User: What are the two sequences?

Advisor: The target, a DUF721 domain-containing protein from Inhella or possibly one domain of it, is: MRPSRPTPPAVPAPLSVQQALRASDPLRELGRRMAASRDCLECVKVAIPPSLRGVVQAGPVDESGWTLLVQNAAAAAKLRQLKPHLDLLLAERMGAGIALRIKVLTQS

The starting design, a 91-residue minibinder, is: SLREELEEMERELDDNPEEAIRAARRLLRFAERNGYDPEIADAIKQLLNFLSFYEEEDRESGGPSGSDAESVQLIAAYIIAIIRYLPRQLQ

User: Where does the binder sit?

Advisor: Its helix 3 runs from the target's helical M34 and R38 across a strand surface that includes P60, L69 and K103. Its helix 4 covers a hydrophobic stretch of the target, including V17, L21, L27 and L30. All structures and binding effects here come from computation, not measurement.

User: What do S52Q and L74A do to the starting design?

Advisor: Their predicted effect is positive, and both are kept. In helix 3, Q52 only grazes the target's L105, which serine lay against. In helix 4, alanine gives up most of leucine's contact with the target's P26, L27 and L30. These thinner contacts don't explain the gain, and neither change can be credited alone.

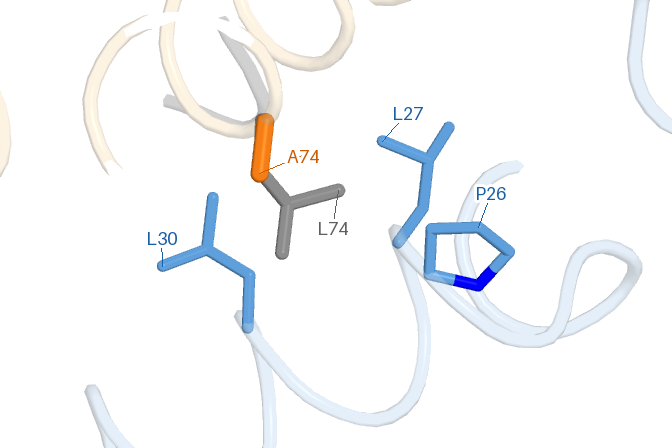
L74A beside the target's P26, L27 and L30, with the old side chain gray, the new one orange and target residues blue. These views use one predicted model apiece and draw its polar contacts as dashes; the description keeps to bonds found in a majority of the models.

User: What about I75T?

Advisor: The predicted effect is strongly negative compared with the best design so far. Isoleucine in helix 4 rests against the target's L30, while threonine hardly reaches it. A smaller, more polar side chain probably covers that leucine poorly, so I75 stays.

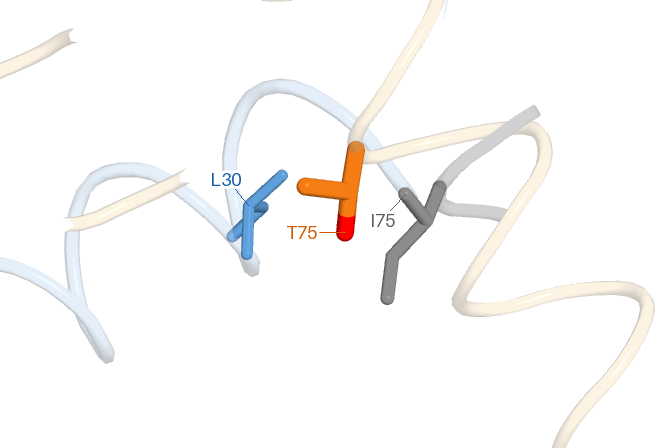
I75T next to the target's L30.

User: How do D37E, E56Q, Y78F and Y85L fare together?

Advisor: They have a positive predicted effect, and all four carry forward. The binder shifts its pose. Its Q56, in helix 3, keeps glutamate's contact with the target's L105 and adds hydrogen bonds to T106 and the backbone of V104 and T106. An amide can donate such bonds, which a carboxylate cannot.

In helix 4, position 78 loses its hydroxyl and moves from the target's L21, L27, L30 and M34 toward V17, A20 and L21, while position 85 trades the target's V17 and A20 for L15. The binder's E37, in a loop, just brushes the target. No single change can claim the gain.

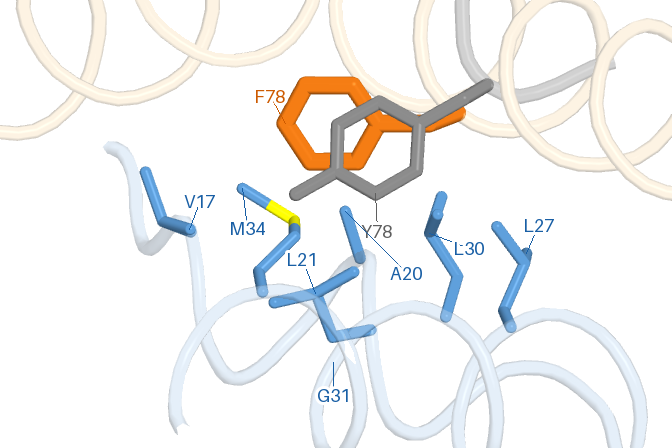
Y78F among the target's V17, A20, L21, L27, L30 and M34.

User: And Q46L?

Advisor: The predicted effect is neutral, so Q46 remains. This helix 3 glutamine hydrogen-bonds to the target's R38 and the backbone of M34. Leucine loses those bonds but still touches both residues and adds the target's A58, so nonpolar contact may make up the difference.

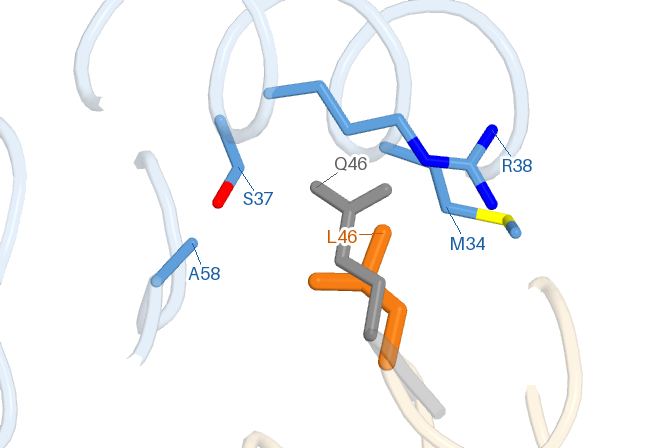
Q46L near the target's M34, S37, R38 and A58.

User: What happens with A43Y?

Advisor: Here the predicted effect is positive, and Y43 joins the best design so far. Alanine in helix 3 touches only the target's V17, whereas tyrosine spans V17 and M34, plausibly filling the space between them. The pose shifts too: the binder's E39 and R59 gain hydrogen bonds to the target's Q18 and T106 backbone, respectively, though a few nonpolar contacts go.

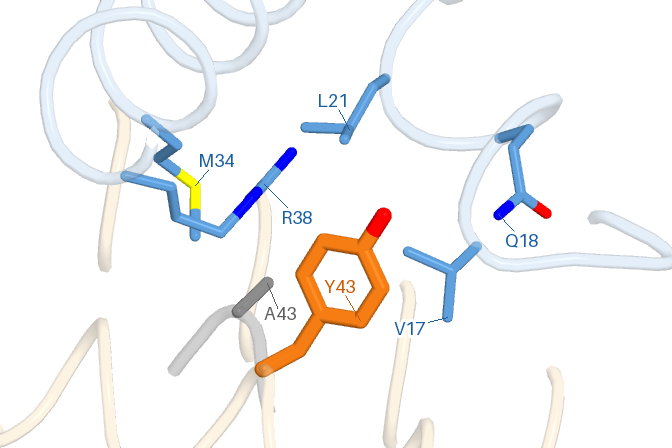
A43Y with the target's V17, Q18, L21, M34 and R38.

User: What if Y43N is paired with Q52R?

Advisor: The pair is negative in its predicted effect and is dropped. Asparagine still reaches the target's V17 and M34, and arginine makes fuller contact with the target's L105 than glutamine does. However, the binder's F78 loses the target's M34. Replacing a broad ring with a small amide may leave this hydrophobic patch less well covered, though Q52R could contribute.

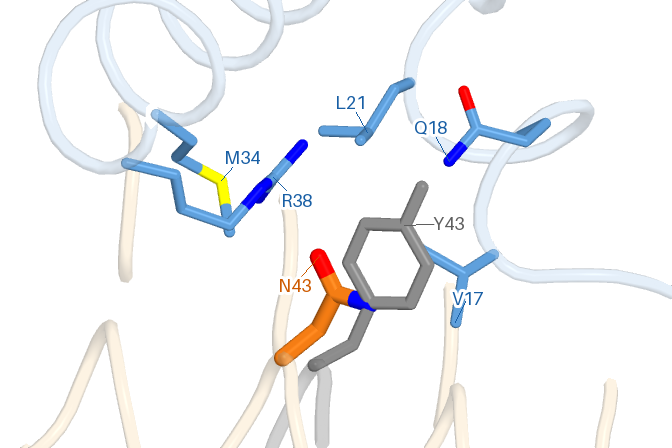
Y43N facing the target's V17, Q18, L21, M34 and R38.

User: How about E10D with P64S?

Advisor: A large negative effect is predicted, so neither is kept. Position 10 in helix 1 and position 64 in a loop have no lasting target contact before or after. Yet the pose shifts, and the binder's F53, Q56 and R59 lose contacts with the target's T67, K103 and T106, respectively. The cause may be indirect, since aspartate favors helices less than glutamate and serine is more flexible than proline.

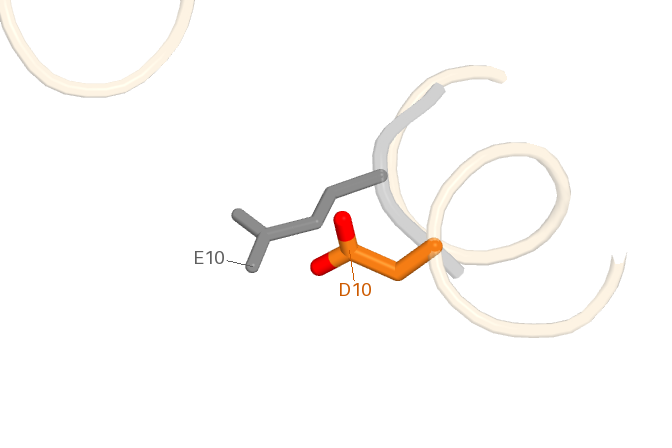
E10D, with the old binder laid onto the new pose and no target residue close enough to draw.

User: What does F78L do?

Advisor: Its predicted effect is neutral, and F78 stays. In the best design so far, this ring touches the target's V17, A20, L21, L27, L30 and M34. Leucine lets go of V17 and A20 but holds the rest, while the binder's I82 picks up V17. An aromatic ring seems optional here.

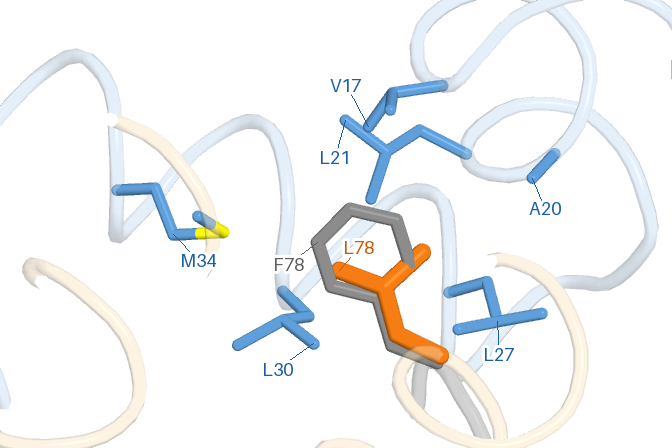
F78L amid the target's V17, A20, L21, L27, L30 and M34.

User: And F53Y together with I80S?

Advisor: They make essentially no predicted difference and are not adopted. Tyrosine in helix 3 lies against the target's P60, T67, L69 and K103 just as phenylalanine does, suggesting room for a hydroxyl. Position 80 in helix 4 has no stable target contact as either residue.

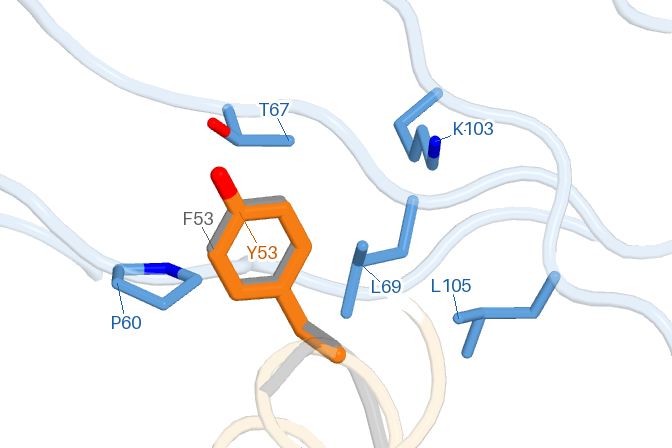
F53Y against the target's P60, T67, L69, K103 and L105.

User: What comes of L13A and Y43L?

Advisor: The predicted effect is negative, and both are discarded. Leucine at 43 keeps the target's M34 but loses V17, and the binder's R59 and R88 lose hydrogen bonds to the target's backbone. Tyrosine's bulk may matter, although L13A, in a loop with no regular target contact, could also unsettle the binder.

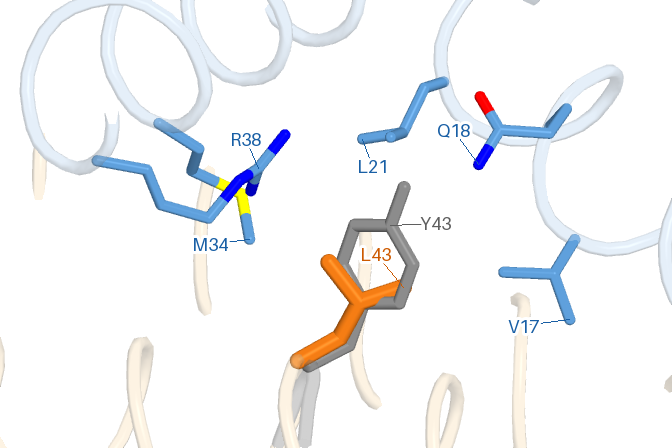
Y43L alongside the target's V17, Q18, L21, M34 and R38.

User: What about Q52L and F53R?

Advisor: Their predicted effect is sharply negative, so neither carries forward. The variant cannot be placed reliably on the target, leaving its contacts unknown. Q52 only skims the target's L105, whereas F53 covers the target's P60, T67, L69 and K103. Putting a positive charge on that largely nonpolar surface beside a lysine is the likelier problem, but it isn't tested alone.

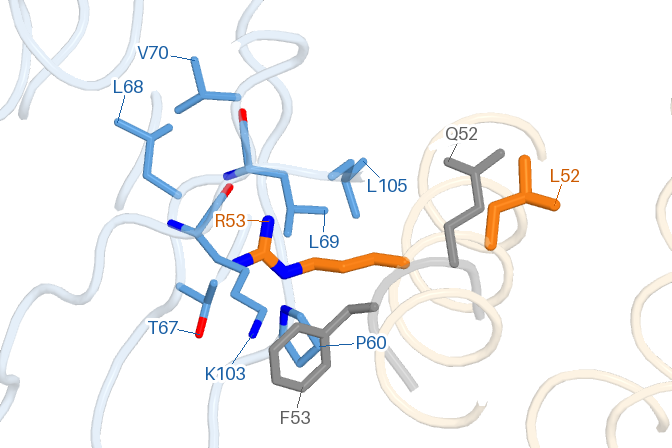
F53R and Q52L laid onto the earlier design's pose, near the target's P60, T67, L69, K103 and L105.

User: How does R84E fare?

Advisor: It has a negative predicted effect, and R84 is retained. This helix 4 arginine lightly touches the target's P8, A13 and P14, while glutamate makes no consistent contact. The binder's R88 also loses its hydrogen bond to the target's A13 backbone. The longer, positive side chain may help hold this loop, though such faint contacts explain little.

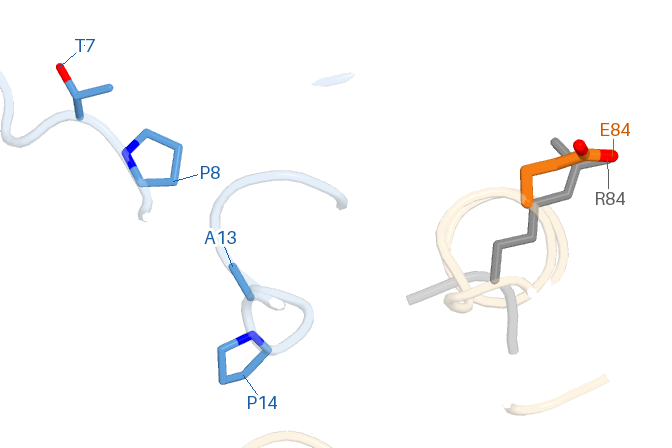
R84E near the target's T7, P8, A13 and P14.

User: What do L13I, L47Q, Q56T and Q73H do as a group?

Advisor: Together they are strongly negative in predicted effect, and none is kept. No dependable pose emerges, so only the old contacts offer clues. The binder's L13 and Q73 have no persistent target contact, but its L47 touches the target's M34 and its Q56 hydrogen-bonds to the target's V104 and T106. Glutamine at 47 may be too polar, or threonine at 56 too short.

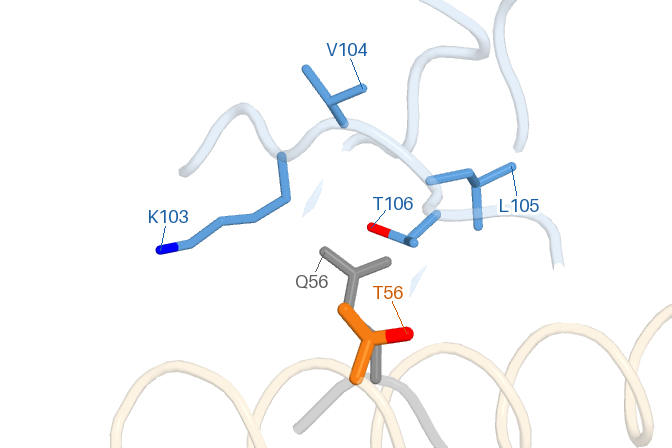
Q56T by the target's K103, V104, L105 and T106.

User: And F78I?

Advisor: The prediction is a large negative effect, so F78 stays. The pose shifts, and isoleucine keeps only the target's A20 and L21, losing V17, L27, L30 and M34. Since leucine is tolerated, shape seems to be the issue: isoleucine branches next to the backbone and may not extend into the patch in the same way.

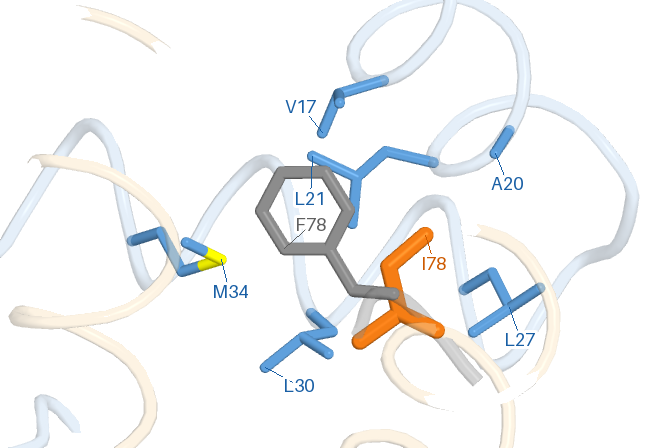
F78I with the target's V17, A20, L21, L27, L30 and M34.

User: What happens when Q46D accompanies F78L?

Advisor: The predicted effect is neutral, leaving the best design so far unchanged. Aspartate exchanges glutamine's contacts with the target's M34 and R38 for a salt bridge to R38, while leucine at 78 holds the target's L21, L27 and L30. As F78L is neutral alone, the salt bridge appears to be a roughly even trade.

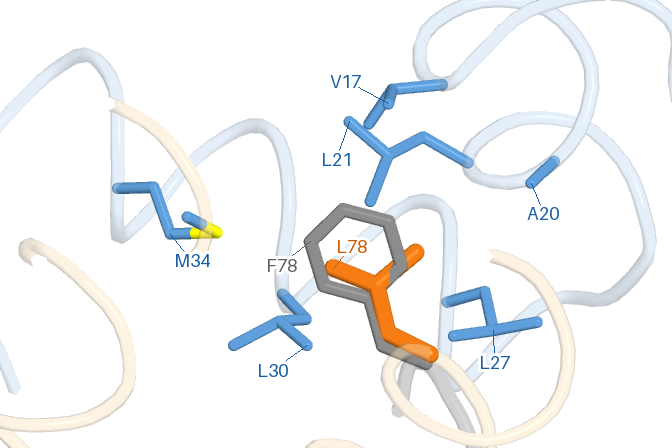
F78L beside the target's V17, A20, L21, L27, L30 and M34.

User: What about F50A?

Advisor: Its predicted effect is heavily negative, and F50 remains. This helix 3 ring sits against the target's M34, S37, G59 and P60, whereas alanine scarcely meets P60. The binder's E57 also loses its salt bridge to the target's K103. The ring probably anchors the binder where the target's helix and strand meet.

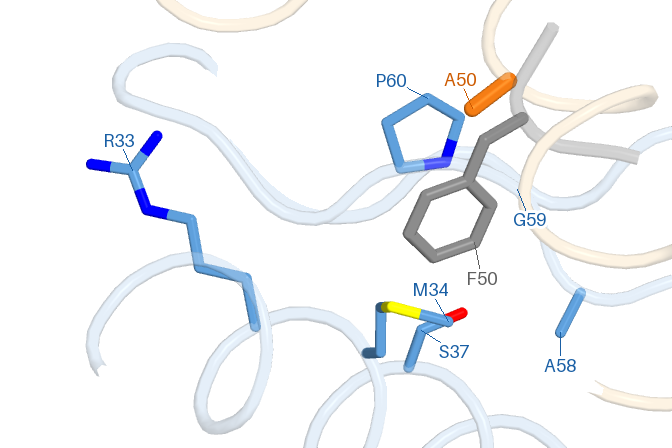
F50A near the target's M34, S37, A58, G59 and P60.

User: And Q73E?

Advisor: The predicted effect is neutral, and the change is not kept. Neither side chain at this helix 4 position holds a target contact, so the added charge has no evident partner. The binder's R59 loses its hydrogen bond to the target's T106 backbone at no apparent cost.

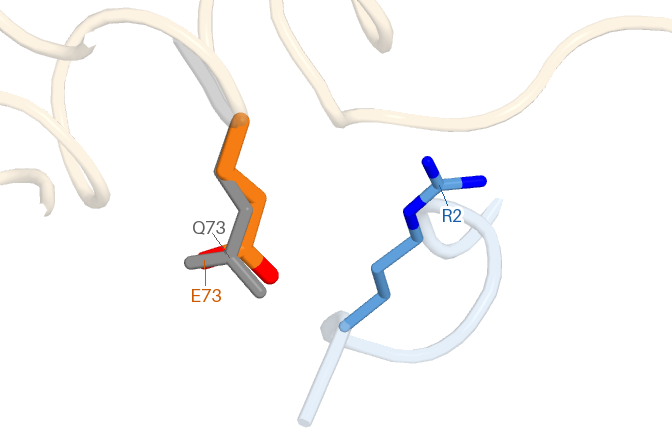
Q73E with the target's R2.

User: Which design is best overall, and what does this target want?

Advisor: The best combines D37E, A43Y, S52Q, E56Q, L74A, Y78F and Y85L. It is predicted to bind far better than the start, with a confidently modelled interface.

Its sequence is: SLREELEEMERELDDNPEEAIRAARRLLRFAERNGYEPEIADYIKQLLNFLQFYEQEDRESGGPSGSDAESVQAIAAFIIAIIRLLPRQLQ

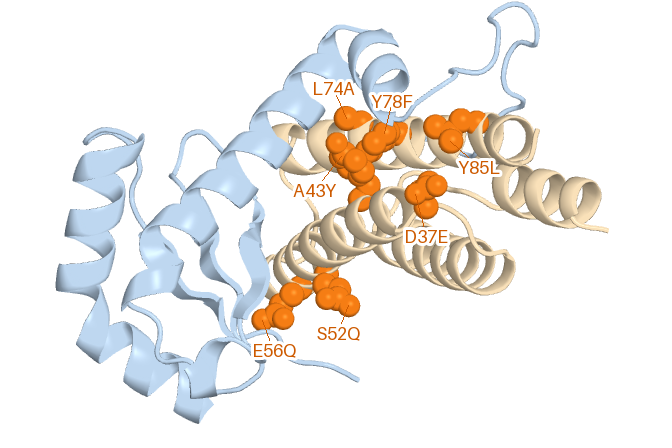
The final complex, with the target pale blue, the binder pale orange and side chains that differ from the start as orange spheres.

The predictions favor broad hydrophobic coverage. On the binder, that means tyrosine at 43 across the target's V17 and M34, phenylalanine at 50 by the target's G59 and P60, isoleucine at 75 on the target's L30, and phenylalanine or leucine at 78 over the target's L21, L27 and L30. Less directly, they favor an aromatic ring at binder position 53 and leucine at 47.

At the polar edge, the favored design has Q56 bonding to the target's V104 and T106, and E57 and E60 pairing with the target's K103. Binder position 46 tolerates glutamine, leucine or aspartate.

The predictions argue against alanine at 50, threonine at 75, isoleucine at 78 and glutamate at 84. Combined changes also suggest avoiding smaller side chains at 43 and arginine at 53, and caution against assuming that residues away from the interface are free to change.